Biochemist: The target is a putative cystathionine protein from Planctomycetota, possibly one domain of it: MLTVGDICTRSPRVTTPEASLAQAAKVMWEGDCGMLPVIDAERKVIGVISDRDVALALAVRGAKAHEAKVREAMGTRVVSCRAEEPIGAALSRLAKFQVRRLPVVSAGGVIEGILSIADAISSSGRFMGEKGQDLTGDAIVRVLQAIGESPDAKKTLQIPGKR

The starting minibinder is: MSKKNSNNGASPEAWEAVKAAAKDLLIFLAAGEEVGGYEELAPVYRRVARKLKEAKATGDPEIVRETMERVQREMLMAIVELDEAQ

This is the structural model for those sequences.
Amino acid sequence: MLTVGDICTRSPRVTTPEASLAQAAKVMWEGDCGMLPVIDAERKVIGVISDRDVALALAVRGAKAHEAKVREAMGTRVVSCRAEEPIGAALSRLAKFQVRRLPVVSAGGVIEGILSIADAISSSGRFMGEKGQDLTGDAIVRVLQAIGESPDAKKTLQIPGKR
Amino acid sequence: MSKKNSNNGASPEAWEAVKAAAKDLLIFLAAGEEVGGYEELAPVYRRVARKLKEAKATGDPEIVRETMERVQREMLMAIVELDEAQ
């Protein structure tokens, strides 16, 4: 059975709650990723911050990117997965919570990796036979559909100042 | 969307994912408007538009979606850099 640990990105880029929004944006840009786990001094995941979160802080709250801190814009409801978890269950979690990336954490909440849809896609050709059955095209499509059909999509379009 | 990703005649569900990503683009444009500096941001916006046009020409919704996500980060970085300079 194919697990999260078989396909996830190890040594993911991360940020801290005391980093500025500008610093977080630079890490996402340099890492070619749209979301960072936010970790504390013990490397436990305490939040997630996305490029959308930074953009919203600038657009709606008038935040200055070099002054505002990650903790002020981050999401604190962290959805994560474990390295030993079957990949199908983790992909279902991406779909359920409509996220493109999941932090991979230890039992104690310490960051160990990141699982993305891109990881699943690039791995689908690497694993054949019994293991490859866990990465069916239908499973990947379901995740993409869930992300694209966010329940709040119409509300997002109606954010003041947006056209 | 069909139940399968195909290389030809991409499913309606795949194109719905593209529409959702396009809606997020508006948030990044709003951030640029709040920060200002239209003269400084115009070259970035022209480059982004060119990349999106090229991605759309492929007819592959996954390429379009991936391109939208990358250009959003490109816009954000430019906006943040302009904000820091002010």
């Amino acid at each position: 059975m194919l697990t999260v640990g078989d396909i996830c990105t190890r040594s993911p880029r991360v940020t801290t709650p005391e980093a500025s929004l500008a610093q977080a944006a630079k890490v996402m840009w340099e890492g070619d990723c749209g979301m960072l786990p936010v970790i504390d001094a013990e490397r436990k995941v305490i939040g997630v911050i996305s490029d959308r979160d930074v953009a919203l802080a600038l657009a709606v709250r008038g935040a200055k990117a070099h002054e505002a801190k990650v903790r002020e814009a981050m999401g604190t409801r962290v959805v994560s997965c474990r390295a030993e978890e079957p990949i199908g269950a983790a992909l279902s979690r991406l779909a359920k919570f409509q996220v493109r990336r999941l932090p991979v954490v230890s039992a104690g909440g310490v960051i160990e990796g990141i699982l993305s849809i891109a990881d699943a896609i690039s791995s689908s050709g690497r694993f054949m036979g019994e293991k490859g059955q866990d990465l069916t095209g239908d499973a990947i499509v379901r995740v993409l559909q869930a992300i694209g059909e966010s329940p709040d999509a119409k509300k997002t379009l109606q954010i003041p100042g947006k056209r | 969307m069909s139940k399968k990703n195909s290389n030809n005649g991409a499913s309606p569900e795949a194109w719905e994912a593209v529409k959702a990503a396009a809606k997020d683009l508006l948030i990044f444009l709003a951030a640029g408007e709040e920060v200002g500096g239209y003269e400084e941001l115009a070259p970035v916006y022209r480059r982004v538009a060119r990349k999106l046009k090229e991605a759309k020409a492929t007819g592959d919704p996954e390429i379009v979606r991936e391109t939208m996500e990358r250009v959003q980060r490109e816009m954000l970085m430019a906006i943040v850099e302009l904000d820091e300079a002010q």

Structural biologist: All structures and effects on binding described here come from prediction, not from laboratory measurement.

Biochemist: Is R to N at position 73 of the binder tolerated without loss of affinity?

Structural biologist: No, predicted affinity drops. In the binder's fourth helix, R73 forms salt bridges with the target's D32 and D51, hydrogen-bonds to its C33 backbone and lies against its M28, C33 and G34. The mutant cannot be placed reliably. Asparagine is probably too short, and lacks the charge, to link both acids.

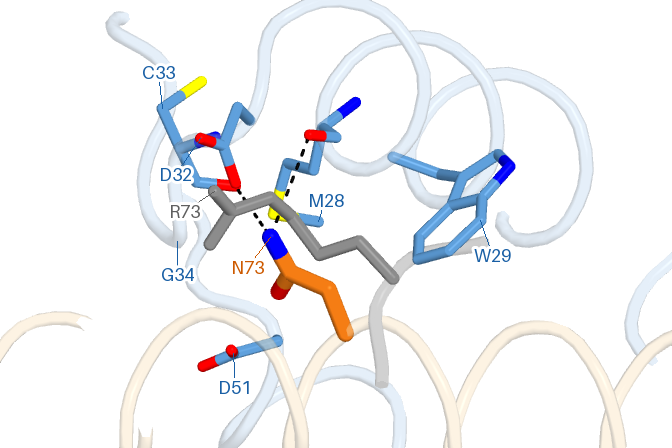
R to N at position 73, with the old side chain gray, the new one orange, and target residues including D32, C33 and D51 blue. These views use one predicted model apiece and draw its polar contacts as dashes; the text counts only contacts that most of the models share.

Biochemist: What would you expect from L to M at position 76?

Structural biologist: Expect much weaker binding. L76, on the same helix, rests against the target's A25, D51, V54 and A55. Methionine is also hydrophobic, yet no dependable complex emerges, suggesting that leucine's branched shape matters.

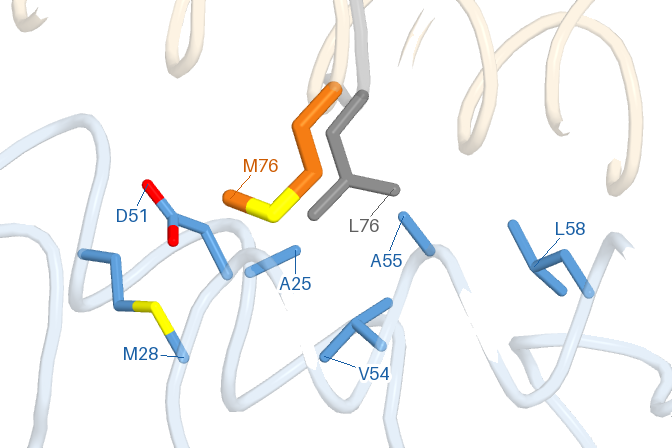
L to M at position 76, with target residues A25, D51, V54 and A55.

Biochemist: Is the mutant with V for M at position 1 a stronger or weaker binder than the best design so far?

Structural biologist: Neither, it is predicted to be about on par and is not kept. Neither side chain at this loose end holds onto the target. Elsewhere, the binder's E34 gains contact with target L58, while its E84 leaves target H66.

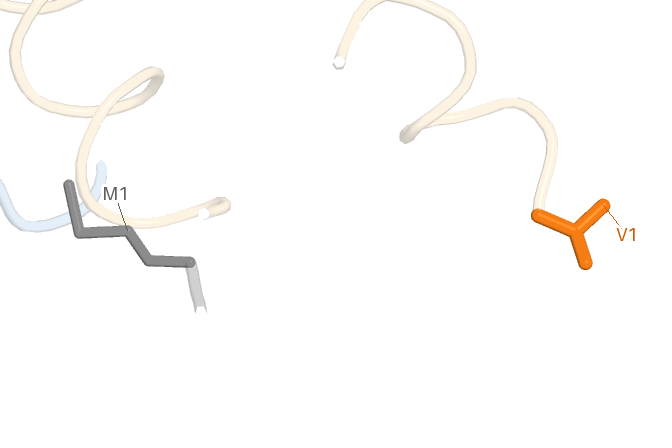
M to V at position 1, with the old binder overlaid on the new pose and no target residue nearby.

Biochemist: Is binding worse with A to E at position 20, A to R at 21 and K to D at 23?

Structural biologist: Yes, it is predicted to be far worse, with no trustworthy pose. In the binder's first helix, A20 touches the target's G148, while binder A21 and the loop residue K23 have no consistent contact. Glutamate might crowd that spot, but no single replacement can be blamed.

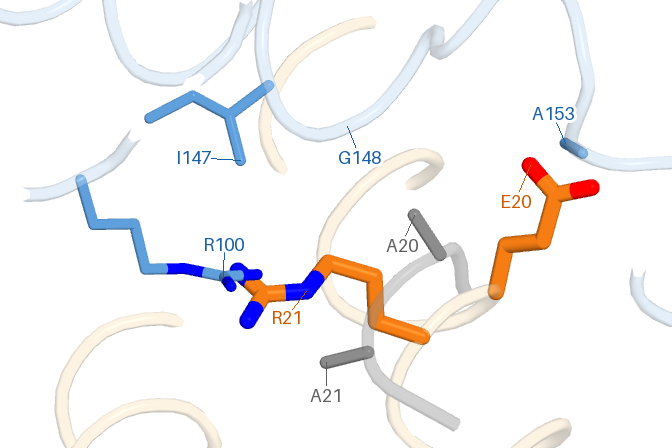
A to E at position 20 and A to R at 21, overlaid on the earlier pose with target residues R100, I147, G148 and A153.

Biochemist: Is S tolerated in place of L at position 76?

Structural biologist: No, computed affinity falls sharply, and the binder's placement becomes uncertain. Small, polar serine presumably cannot cover the target's A25, V54 and A55 as leucine does.

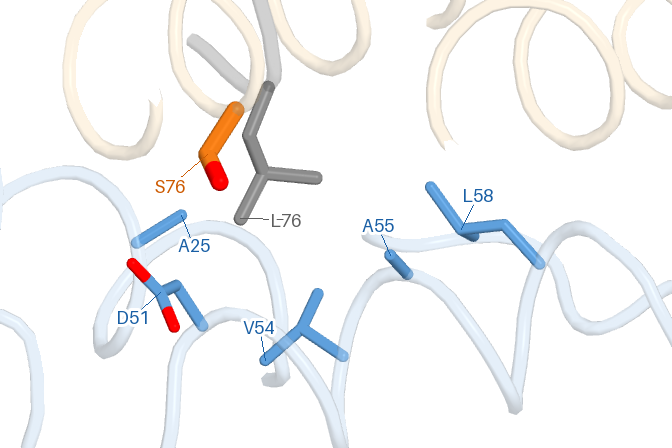
L to S at position 76, overlaid on the earlier pose with target residues A25, V54 and A55.

Biochemist: What would you expect from N to W at position 5, A to I at 31 and R to K at 73?

Structural biologist: Expect much weaker binding, with no convincing complex. The binder's N5 is in a loop without lasting contact, and its A31, in the second helix, touches target A55 and A59. Lysine keeps the charge at 73 but lacks arginine's broad hydrogen-bonding head. That could matter, though the three effects cannot be separated.

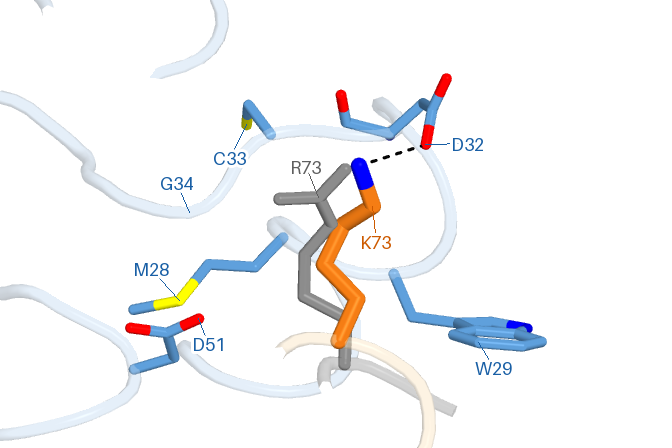
R to K at position 73, with target residues D32, C33 and D51.

Biochemist: Do M to L at position 77 and V to Y at 80 give a stronger or weaker binder?

Structural biologist: Far weaker, the prediction says, and it settles on no pose. Along the binder's fourth helix, M77 lies against target K26 and W29, and V80 against target A22 and A65. Tyrosine may be too bulky, or leucine may fit less well than flexible methionine.

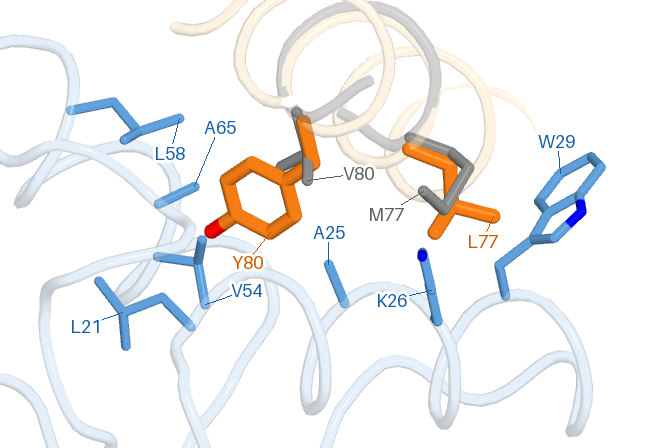
M to L at position 77 and V to Y at 80, overlaid on the earlier pose with target residues K26, W29 and A65.

Biochemist: Is the mutant with N to Q at position 5, V to L at 80 and E to G at 84 worse at binding?

Structural biologist: Yes, far worse in the model, with its position unresolved. Glycine removes the side chain of binder E84, which pairs with target K26 and touches target A22 and H66. Leucine also adds bulk at 80. Either seems a likelier cause than the loop replacement, but none is isolated.

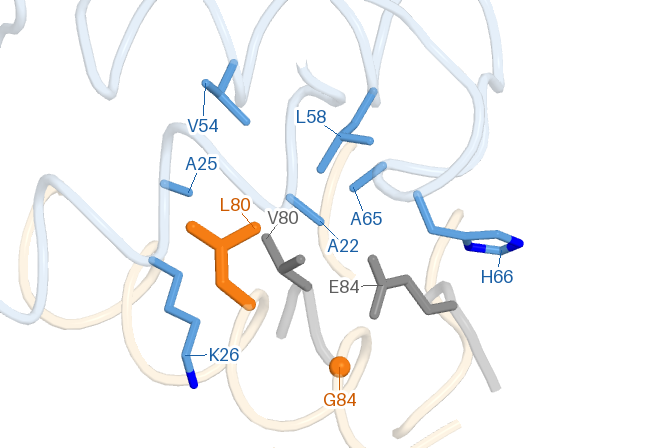
V to L at position 80 and E to G at 84, with target residues A22, K26, A65 and H66.

Biochemist: Is R to Q at position 70 tolerated?

Structural biologist: Yes, with predicted affinity about unchanged, though it is not adopted. The fourth helix loses a salt bridge to target D32, and binder R73 slips off target G34. The bridge may be dispensable because R73 still pairs with that acid.

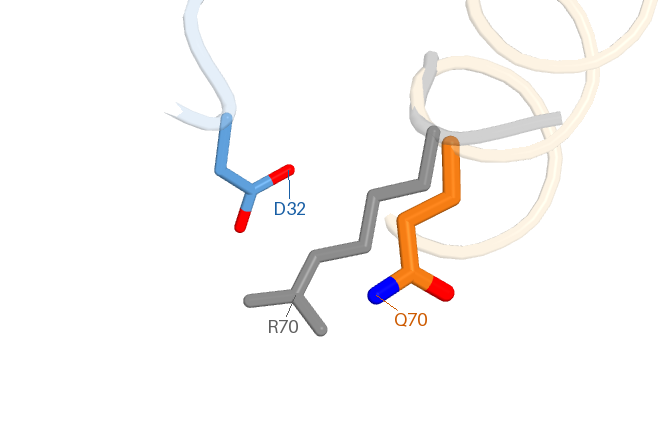
R to Q at position 70, with target residue D32.

Biochemist: What would you expect from D to E at position 83?

Structural biologist: Expect stronger binding, so this becomes the best design so far. Near the end of the fourth helix, D83 makes a salt bridge with target K64 and a hydrogen bond to the target's A65 backbone. As the pose shifts, glutamate trades the bridge for packing against target K64 and A65, keeps the backbone bond, and adds hydrogen bonds to the backbone and side chain of target H66. Its extra reach probably suits this loop.

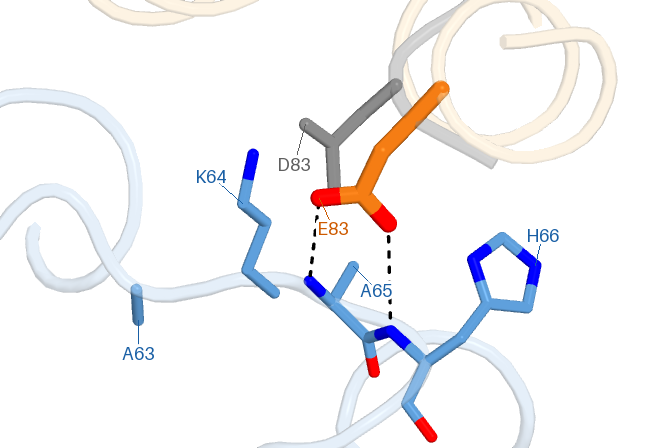
D to E at position 83, with target residues K64, A65 and H66.

Biochemist: Is the mutant with E to D at position 13 and G to S at 37 stronger or weaker?

Structural biologist: Stronger, by prediction, and both replacements are carried forward. The binder shifts, and position 13 in its first helix loses contact with target Q145. Position 37, in the second helix, has no stable contact before or after. The contacts do not explain the gain.

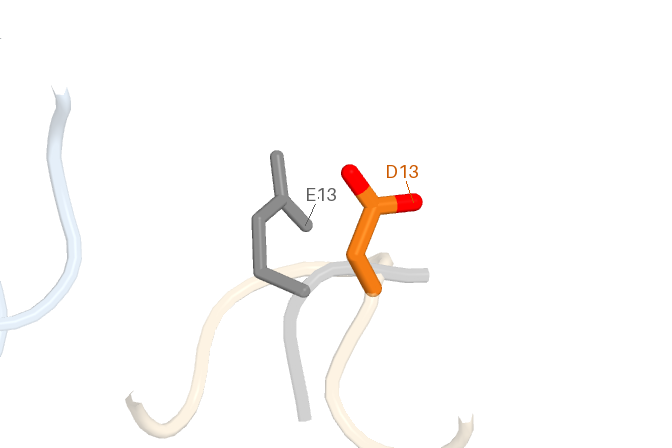
E to D at position 13, with the old binder overlaid on the new pose and no target residue nearby.

Biochemist: Is Q to L at position 72 worse than the best design so far?

Structural biologist: Yes, modelled binding is worse. Glutamine at this fourth-helix position has no persistent contact, whereas leucine lies against target D51 and R52. The pose moves and some contacts form, but binder D24 loses its salt bridge to target R52, and binder I27 leaves target A55 and L56. The rearrangement may cost more than the new packing returns.

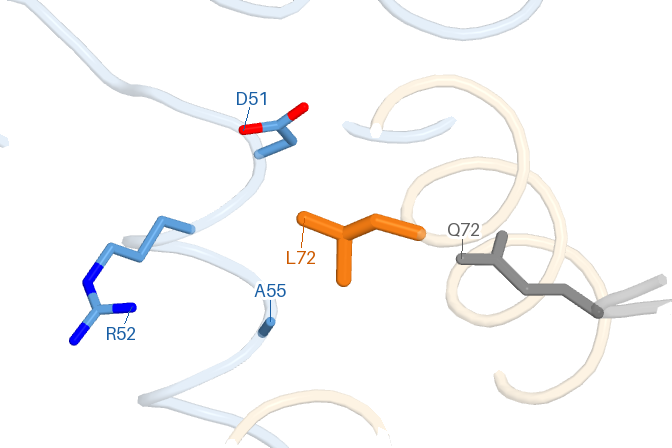
Q to L at position 72, with the old binder overlaid on the new pose and target residues D51, R52 and A55.

Biochemist: Are L to I at position 76 and A to G at 78 tolerated?

Structural biologist: No, much of the predicted affinity is lost. Isoleucine keeps target D51, V54 and A55 but misses target A25. The pose shifts, and despite gains elsewhere, binder I27 leaves target A55 and L56. Position 78 makes no regular contact either way, but glycine could loosen the helix, so both replacements are suspects.

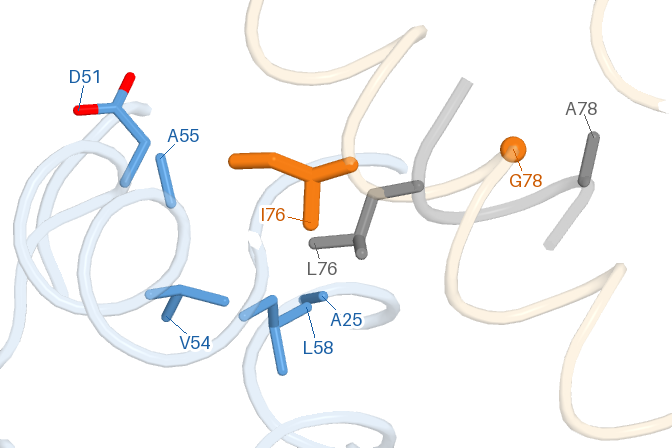
L to I at position 76 and A to G at 78, with target residues A25, V54 and A55.

Biochemist: What would you expect from L to D at position 25 with L to I at 76?

Structural biologist: Expect weaker binding. The binder's loop position 25, previously unengaged, gains a salt bridge to target R52. But I76 again misses target A25, and in the shifted pose binder I27 leaves target A55 and binder F28 leaves target D51. Both isoleucine mutants fare worse, which points toward position 76 without proving it.

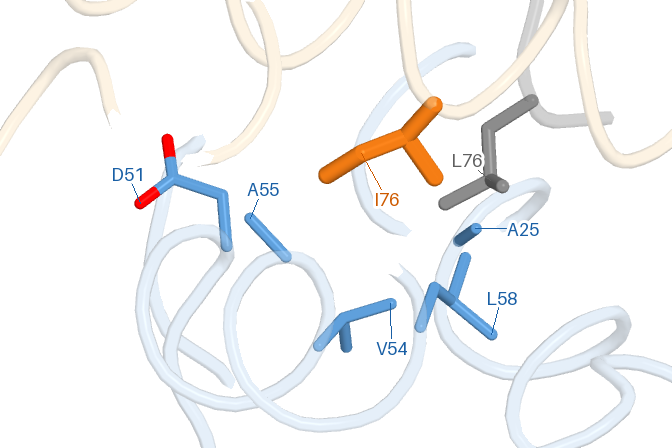
L to I at position 76, with target residues A25, D51, V54 and A55.

Biochemist: Do A to V at position 21, L to D at 25 and A to L at 31 make binding stronger or weaker?

Structural biologist: Stronger in the prediction, making this the best design so far. Binder D25 pairs with target R52 as binder D24 lets go. Position 31 goes from touching target L58 and A59 to A59 alone, and binder V21 stays unengaged. In the new pose, binder Q72 hydrogen-bonds to target D51 and R52, and binder M77 reaches target A25. These gains may outweigh some lost second-helix packing, but no replacement earns the credit alone.

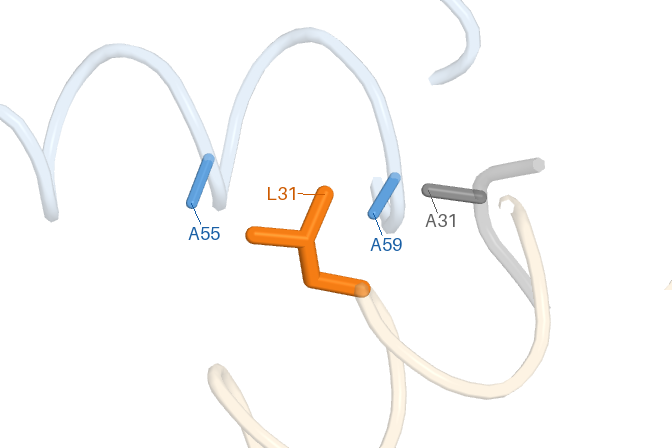
A to L at position 31, with the old binder overlaid on the new pose and target residues A55 and A59.

Biochemist: Is the mutant with R to H at position 73 and E to T at 83 worse?

Structural biologist: Yes, it is computed to be far worse, with no credible placement. Histidine is short and mostly neutral for linking target D32 and D51, and threonine probably lacks glutamate's reach toward target A65 and H66. Either could be responsible.

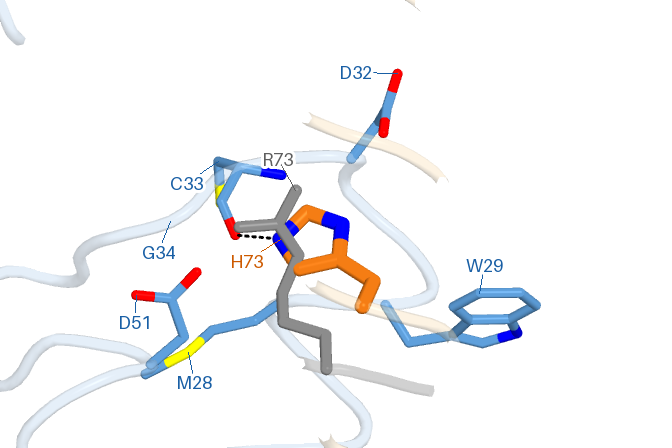
R to H at position 73, with target residues D32, C33 and D51.

Biochemist: Are Q to V at position 72, E to D at 74 and E to Q at 84 tolerated?

Structural biologist: Yes, predicted affinity is about the same, and the best design so far stays. Binder V72 swaps hydrogen bonds to target D51 and R52 for packing on D51. Binder D74 hydrogen-bonds to target W29, where glutamate packed. Binder Q84 still touches target H66 but loses the hydrogen bond to it and the bridge to target K26. Those bonds may be optional, or the changes may offset each other.

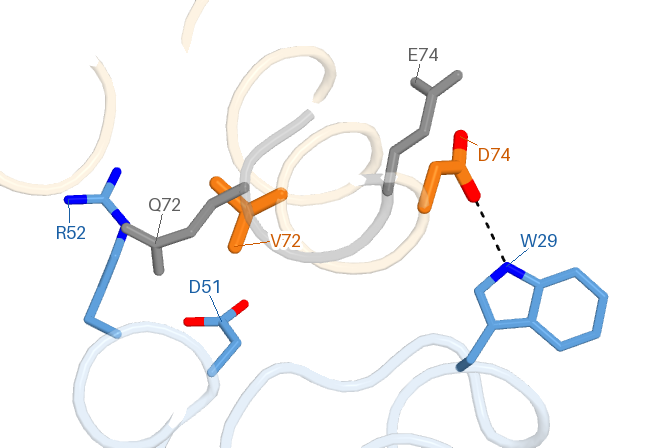
Q to V at position 72 and E to D at 74, with target residues W29, D51 and R52.

Biochemist: Which design is best overall?

Structural biologist: The one with D13, V21, D25, L31, S37 and E83. It has a confidently modelled interface and is predicted to bind far better than the start: MSKKNSNNGASPDAWEAVKAVAKDDLIFLALGEEVGSYEELAPVYRRVARKLKEAKATGDPEIVRETMERVQREMLMAIVELEEAQ

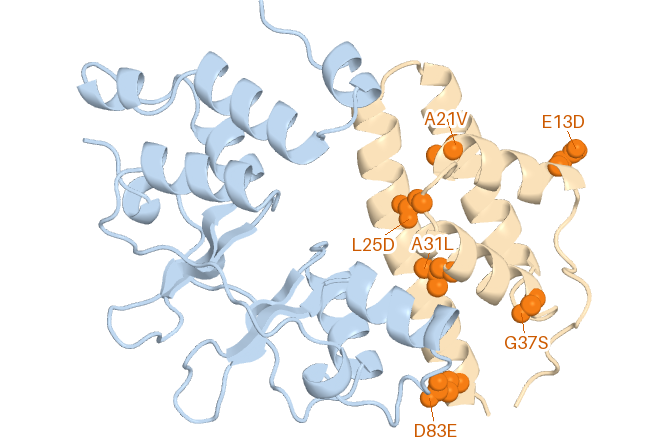
The final complex, with the target pale blue, the binder pale orange and side chains that differ from the start as orange spheres.

Biochemist: What does this target want from a binder?

Structural biologist: The predictions favor an interface carried by the binder's fourth helix: arginine at 73 between target D32 and D51, leucine at 76 against target V54 and A55, and glutamate at 83 hydrogen-bonding to the target's A65 and H66. They also support keeping M77 against target W29 and a compact V80 against target A22, though these change only in combinations.

On the second helix, the favored design sets hydrophobic I27 and L31 against target A55 and A59, with a nearby loop acid pairing with target R52. Binder positions 1 and 70 look more forgiving.

The predictions argue against shortening or neutralizing binder R73, swapping L76 even for a similar hydrophobic residue, placing leucine at 72 and, less certainly, adding bulk at 80 or glycine in the fourth helix.